Side-chain replacements in a minibinder against a DUF302 protein

A proline set within a helix was the most distinctive residue of the site chosen on the target, a DUF302 domain-containing protein from Parachlamydiales. The site also took in the edge of a nearby strand, and a 90-residue minibinder was modelled across both. All structures and outcomes described here are predictions from a model, and none has been checked by experiment.

Target sequence: MNDSLIVYESPYSVLETTDRIKEVLKKKSIKLFTLIDHSVEAKDNGLDLNEEKLLIFGDPKVGTYLMQENPEIGLELPLKILIWGENGKTRIAHQNLNALKNRYNIVTHAKILENMSLGLPQLITHSLK

Starting binder: GKSDKLFVLPIEFKKDGKNYVIPIMVPEKLYEKLKKFVKKELKSPVGVDLLIKSLGKNKEDTKIYLFKEDSDDVEEITVEELKELLKKQQ

The predicted pose of the binder on its target:
Amino acid sequence: MNDSLIVYESPYSVLETTDRIKEVLKKKSIKLFTLIDHSVEAKDNGLDLNEEKLLIFGDPKVGTYLMQENPEIGLELPLKILIWGENGKTRIAHQNLNALKNRYNIVTHAKILENMSLGLPQLITHSLK
Amino acid sequence: GKSDKLFVLPIEFKKDGKNYVIPIMVPEKLYEKLKKFVKKELKSPVGVDLLIKSLGKNKEDTKIYLFKEDSDDVEEITVEELKELLKKQQ
């Protein structure tokens, strides 16, 4: 559980899944910093890759508190959600955010990570109805 | 890592006439077994028992968050409260 990748199966396409998650982020006033489209990048370089998109999102104010406590956690921020196609299925994944607490010795702001680790599965699951 | 994946199964139930979802996390082998009967079996005694076991041991202090379908609100409950809610769904 502690270092586990958290994985979801979506009944929608990669594109629709991505759009659904973006809409929930918007409704919750969570900033989407950028989207990296790995399959488009591969295609632009003459390579094949099943659809794969990375959402980079978060709240800079919240991240700043964590990095003030331990600058090294900045390697893990902003938060990321990966959406990709796999054998005709759409998968979604993110890191186990609660595991970051012990990994980076976050004590003072542990509640931030605890809240994020519980809220992110709810956000993703809600986007899939 | 291949053994380090936790798959999310969304569990739906009703409380006070409203729909809620909890996302439980299980190892891949269990996820593959459960996803085929989650629609029926989690409303049965066997399904409830599987859900509780998937939440692990010594769950009295474990916090579970319910996402309300009709709002952005999240309600916190205990494992014991979840057990009572699931029994009422049967």

In the starting complex, binder D4, L6 and V8 formed backbone hydrogen bonds with target L5 and V7, pairing strand with strand. Binder P23 and M25 lay against the proline, target P121, while binder Y65 and F67 met target L118 and Q122 on the same helix. Each round altered the best binder so far, called the reference.

Round 1 tested D72S, in a binder loop where the aspartate only grazed target K28. By the model, the variant was less likely to bind, and it was set aside. No reliable pose emerged. Serine may have forfeited an attraction to the lysine, although so faint a contact was weak evidence.

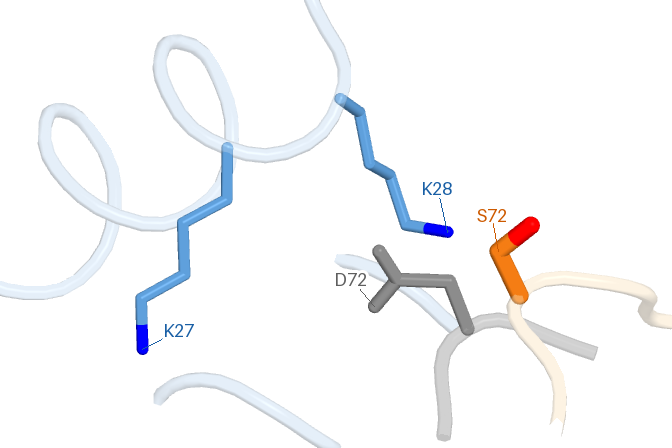
D72S near target K27 and K28, with the old side chain in gray, the new in orange and the target's residues in blue. These views use one predicted model apiece and draw its polar contacts as dashes; some don't hold up in repeat predictions, and the text doesn't count them.

Round 2 combined F7I and Y31N. F7, on the binder's first strand, rested on target V7 and R91, and Y31, in its first helix, lay against target E9 and hydrogen-bonded to it. The model rated the pair less likely to bind, and the reference stood. The variant could not be placed with confidence. Smaller side chains probably covered the target strand less well than the rings had, but neither replacement could be blamed alone.

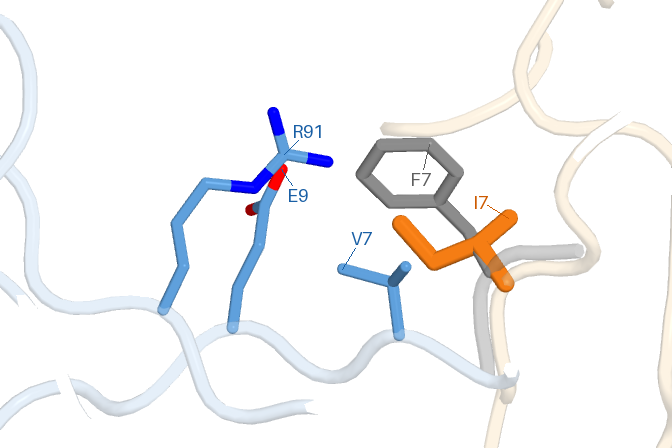
F7I beside target V7, E9 and R91.

In round 3, F67Y added a hydroxyl to a ring on the binder's third strand that touched target Q122. This design was more likely to bind, by the model, and became the reference. Y67 hydrogen-bonded to target N96 and contacted N98, S117 and P121, while binder D70 and D72 gained salt bridges to target K111 and K101. The hydroxyl plausibly suited these partly polar surroundings, though the change of partners suggested a wider rearrangement.

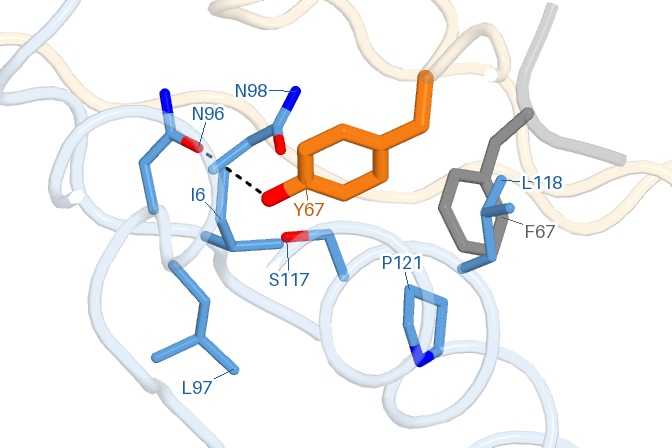
F67Y among target N96, N98, S117 and P121.

Round 4 introduced L6T on the binder's pairing strand, where leucine contacted target M1, S4 and I6. Binding became less likely in the model, so leucine stayed. Threonine kept the backbone pairing and the contact with target I6, and hydrogen-bonded to S4, but it no longer reached M1 and the pose shifted. The polar bond apparently did not make up for leucine's larger nonpolar surface.

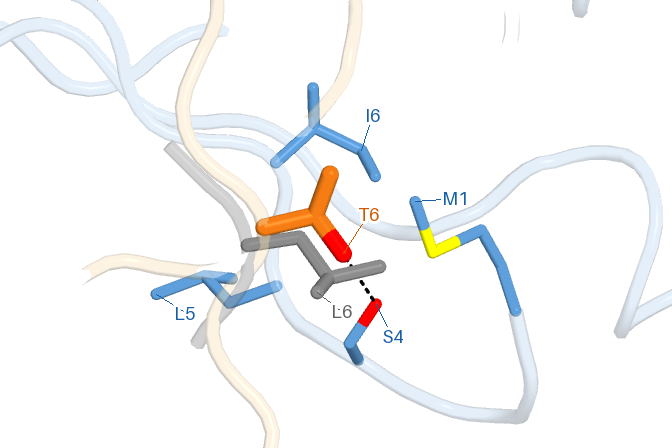
L6T with target M1, S4, L5 and I6.

Round 5 exchanged the same leucine, with the same neighbours, for its isomer through L6I. The model judged the result far less likely to bind, and it was discarded. It had no dependable pose. Hydrophobicity alone therefore seemed insufficient. Isoleucine, like threonine, branches next to the backbone, a shape that may have fitted poorly here.

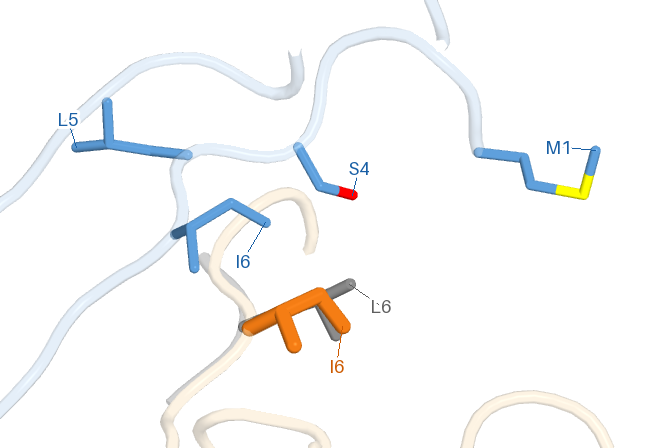
L6I with target M1, S4, L5 and I6.

Round 6 joined L6T, at the leucine touching target M1, S4 and I6, with P45L, at a proline in the binder's second helix that had no lasting target contact. Predicted binding was far less likely, leaving the reference in place. The complex was too uncertain to interpret. Since L6T alone had cost less, P45L may have added to the damage, perhaps through the binder's own fold.

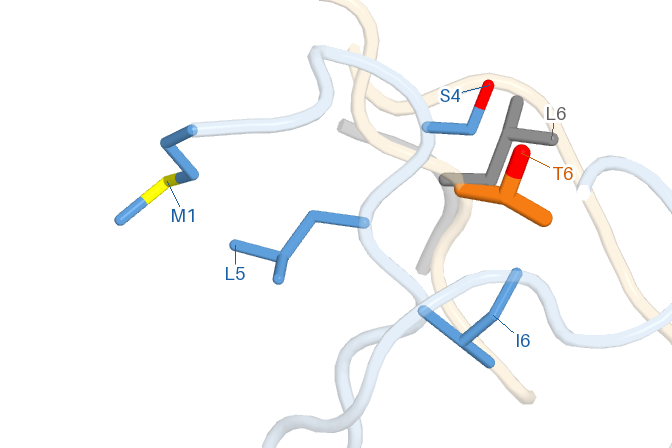
L6T, made together with P45L, beside target M1, S4, L5 and I6.

In round 7, P23M replaced a proline on the binder's second strand that sat against target P121. The variant was far more likely to bind, according to the model, and took over as the reference. Methionine spread across target P121, Q122 and T125. The pose shifted, bringing binder M25 onto target P121, Y65 onto L118 and Y67 onto Q122, while binder V21 lost its contacts with Q122 and T125. A long, flexible side chain probably followed the helix surface better than proline's compact ring, and the restored backbone NH may also have steadied the binder strand.

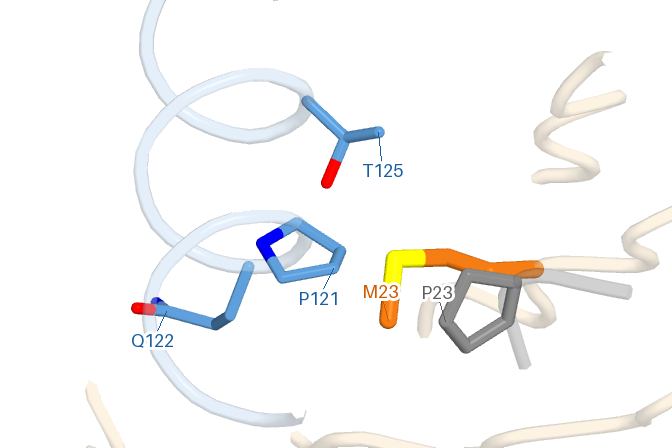
P23M against target P121, Q122 and T125.

Round 8 paired F7W, at the ring resting on target V7 and R91, with K15V, at a first-strand position lacking any regular target contact. The modelled likelihood of binding hardly moved, and neither replacement was kept. Tryptophan retained both contacts and also reached target E9, while valine found no partner. Binder E32 lost its salt bridge to target K89, and binder Y67 its hydrogen bonds to target T125 and H126, which may have offset the added surface.

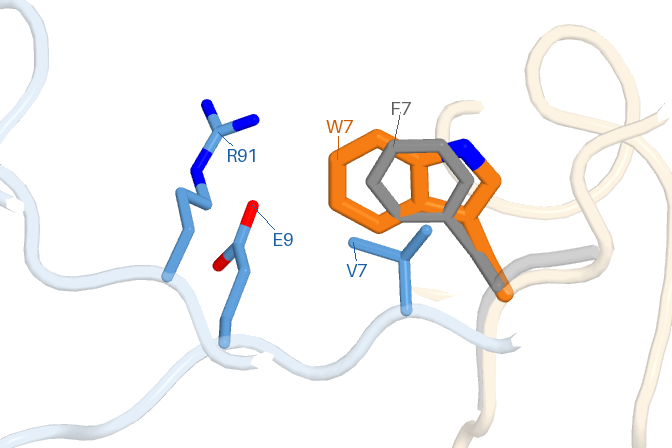
F7W, made together with K15V, beside target V7, E9 and R91.

Round 9 again applied F7W at the contact with target V7 and R91, now with K39E, at a first-helix lysine that did not engage the target. The model found this design about as likely to bind as the reference, which was retained. Tryptophan again reached target E9, glutamate remained unpaired, and the bridge from binder E32 to target K89 was lost. Position 7 seemed to have room for a larger ring without profiting from it.

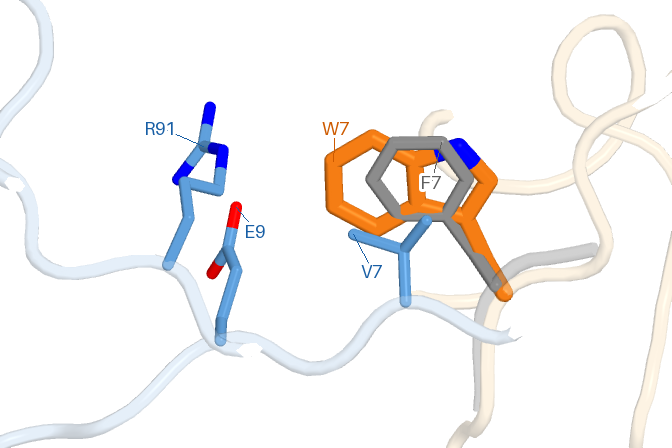
F7W, made together with K39E, beside target V7, E9 and R91.

Round 10 reversed an earlier replacement with Y67F. In the current pose, binder Y67 lay on target Q122 and hydrogen-bonded to T125 and the backbone of H126. Phenylalanine left the binder less likely to bind in the model, so tyrosine was kept. The ring still touched Q122, but the hydrogen bonds were gone. Together with round 3, this pointed to the hydroxyl as useful, even though its modelled partners differed between poses.

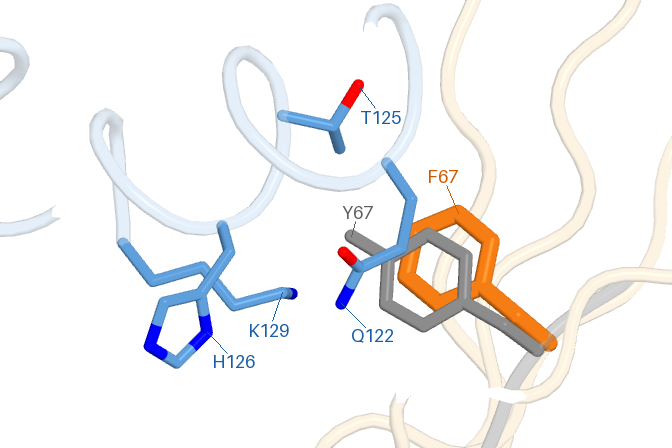
Y67F beside target Q122, T125, H126 and K129.

Round 11 made S3L in the binder's opening loop, where serine had no consistent partner. The prediction for binding was essentially unchanged, as was the reference. Leucine settled against target L5, and binder L6 regained contact with target S4. Packing at a probably mobile chain end appeared to be worth little.

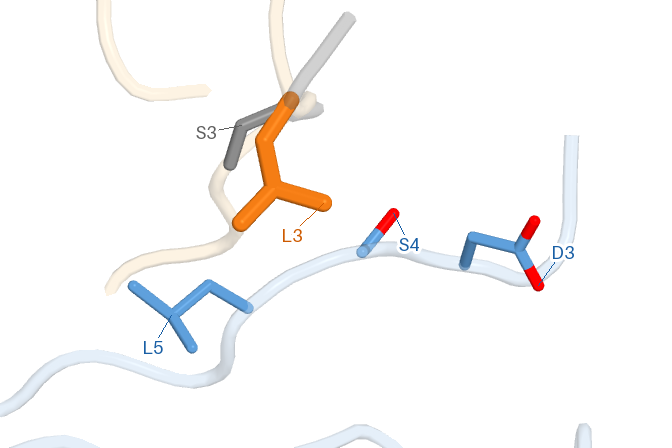
S3L near target D3, S4 and L5.

In round 12, D61L removed the charge from a binder loop residue with no stable target contact. By the model, binding was neither more nor less likely, and the replacement was dropped. Leucine merely brushed target M1. Binder Y65 gained contact with target P121, while the Y67 hydrogen bonds and the E32 salt bridge disappeared. These distant gains and losses may have cancelled.

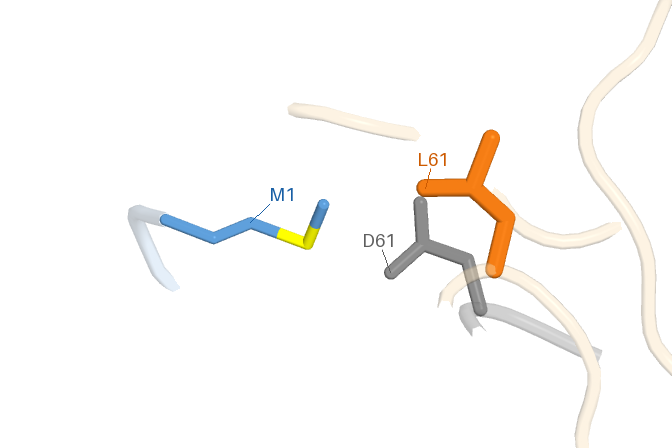
D61L near target M1.

Round 13 tried V74W at a binder loop valine nestled against target L118 and Q122. The model made this variant far less likely to bind, and valine was retained. Tryptophan touched and hydrogen-bonded to target Q122 but lost L118, and binder M23 and Y67 both lost their packing on Q122. The bulky ring probably crowded its neighbours off a surface that the small valine had shared with them.

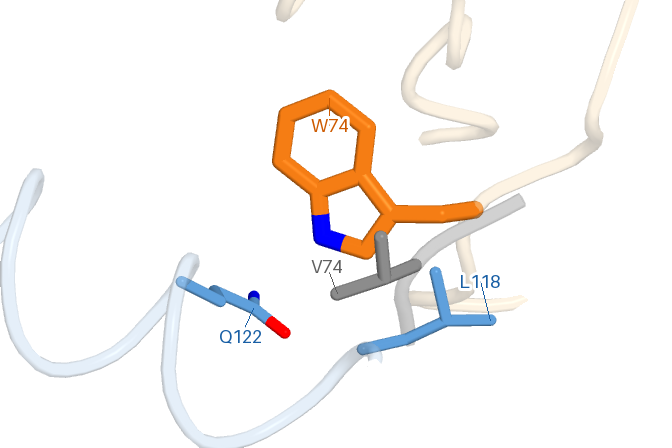
V74W against target L118 and Q122.

Round 14 combined E69D and D73E in the same binder loop. E69 lay against target K129 and formed a salt bridge with it, whereas D73 had no persistent contact. Binding was more likely, by the model, and both replacements entered the reference. D69 preserved the interactions with K129 and added a hydrogen bond to target H126, while E73 just skimmed Q122. Binder E12 and E32 lost salt bridges to target K129 and K89, and binder Y31 its hydrogen bond to target E9. The shorter acid may have sat better between the histidine and lysine, but neither replacement was tested alone.

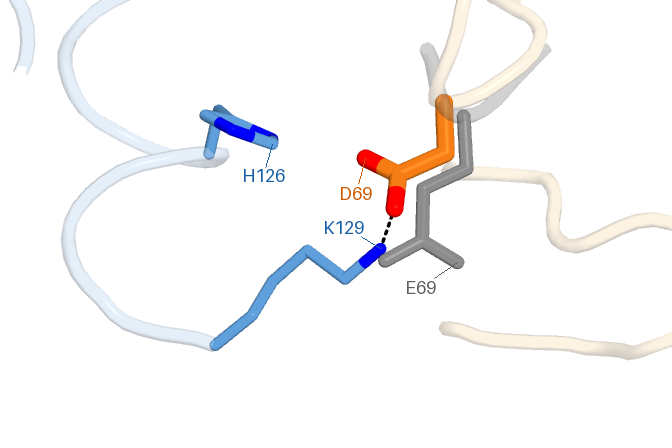
E69D, made together with D73E, beside target H126 and K129.

Round 15 coupled L6T with T62I. Binder L6 now paired with target L5 and V7 and contacted I6, while T62, in a loop, had no settled target contact. The design was rated far less likely to bind and was not adopted. T6 kept leucine's contacts and I62 made none, yet binder Y67 and D69 lost their hydrogen bonds to the target helix. The local contacts did not explain the decline, although it agreed with the other trials of threonine at position 6.

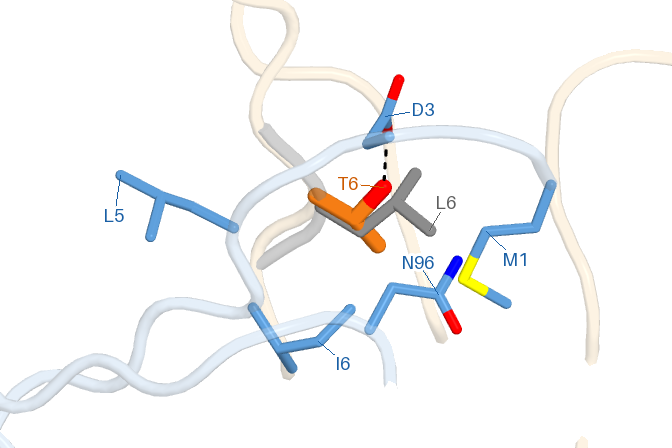
L6T, made together with T62I, near target M1, D3, L5, I6 and N96.

In round 16, K68A trimmed a lysine on the binder's third strand that scarcely met target Q122. The model saw about the same chance of binding, and the reference remained. Alanine was equally marginal, suggesting that this side chain contributed little to the interface.

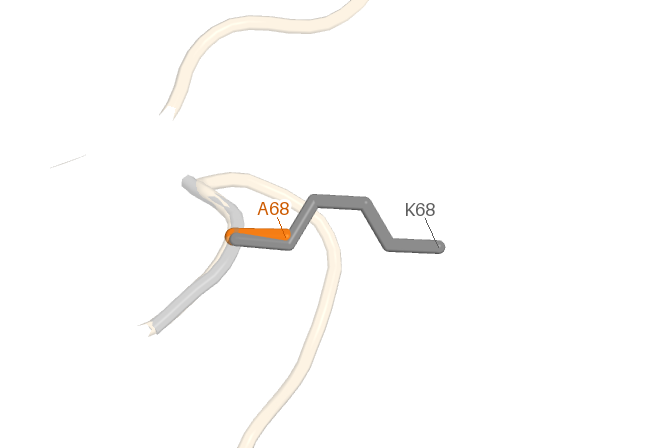
K68A, with no target residue close enough to be drawn.

Round 17 introduced E73Y at the binder loop glutamate that skimmed target Q122. The resulting binder was less likely to bind in the model and was passed over. Tyrosine found no steady partner, and binder Y67 gave up its hydrogen bonds to target T125 and H126 for contacts with L118. The replacement may have acted indirectly, by reshaping the loop.

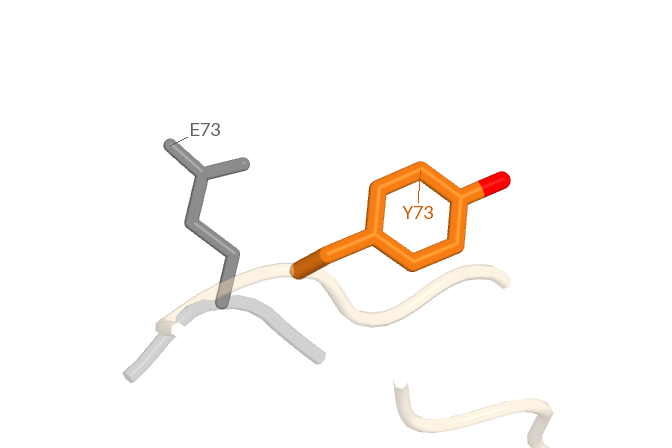
E73Y, with no target residue close enough to be drawn.

Round 18 reversed a charge with K2D, in the binder's opening loop, where lysine made no sustained target contact. Modelled binding was about as likely as before, so lysine stayed. Aspartate also went unpartnered, as might be expected of a residue facing solvent.

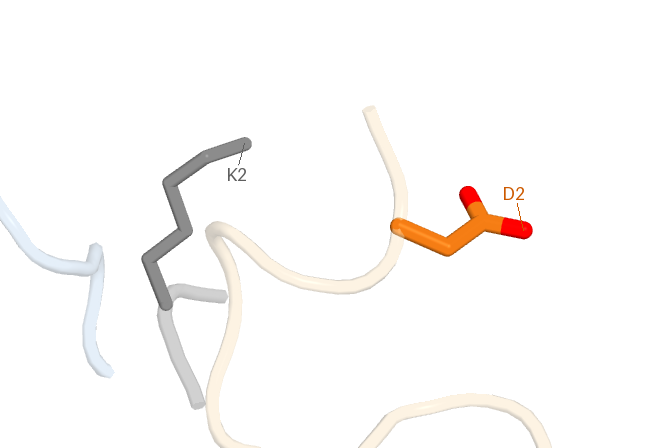
K2D, with no target residue close enough to be drawn.

The best design was therefore that of round 14, carrying P23M, F67Y, E69D and D73E. By the model, it was far more likely to bind than the starting binder, and its interface was predicted with confidence.

Final binder: GKSDKLFVLPIEFKKDGKNYVIMIMVPEKLYEKLKKFVKKELKSPVGVDLLIKSLGKNKEDTKIYLYKDDSDEVEEITVEELKELLKKQQ

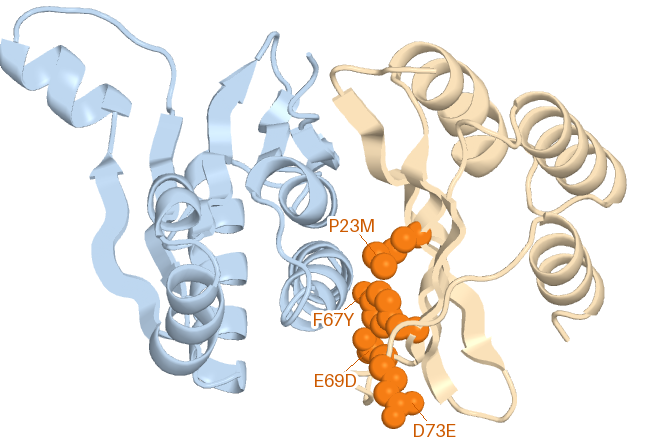
The whole final complex, with the target in pale blue, the binder in pale orange and the side chains that differ from the start as orange spheres.

Overall, the predictions favored a binder that paired its backbone with target L5 and V7 while covering the helix around target P121. On the pairing strand, they preferred leucine at binder position 6 and were compatible with either phenylalanine or tryptophan at position 7. Against the helix, they favored a long, flexible nonpolar side chain at position 23 to span target P121, Q122 and T125, a tyrosine at 67 to offer a hydroxyl, and a small hydrophobic residue at 74 beside target L118 and Q122. Acidic residues suited the neighbouring loop, where binder D69 met target H126 and K129 and binder D72 bridged to target K28, although the gain from D69 could not be separated from that of E73. The predictions argued against threonine or isoleucine at binder position 6, shrinking the rings at 7 and 31 together, serine at 72, and bulky aromatics at 73 or 74. Added hydrophobic surface at the fringe, at positions 3 and 61, brought no predicted benefit.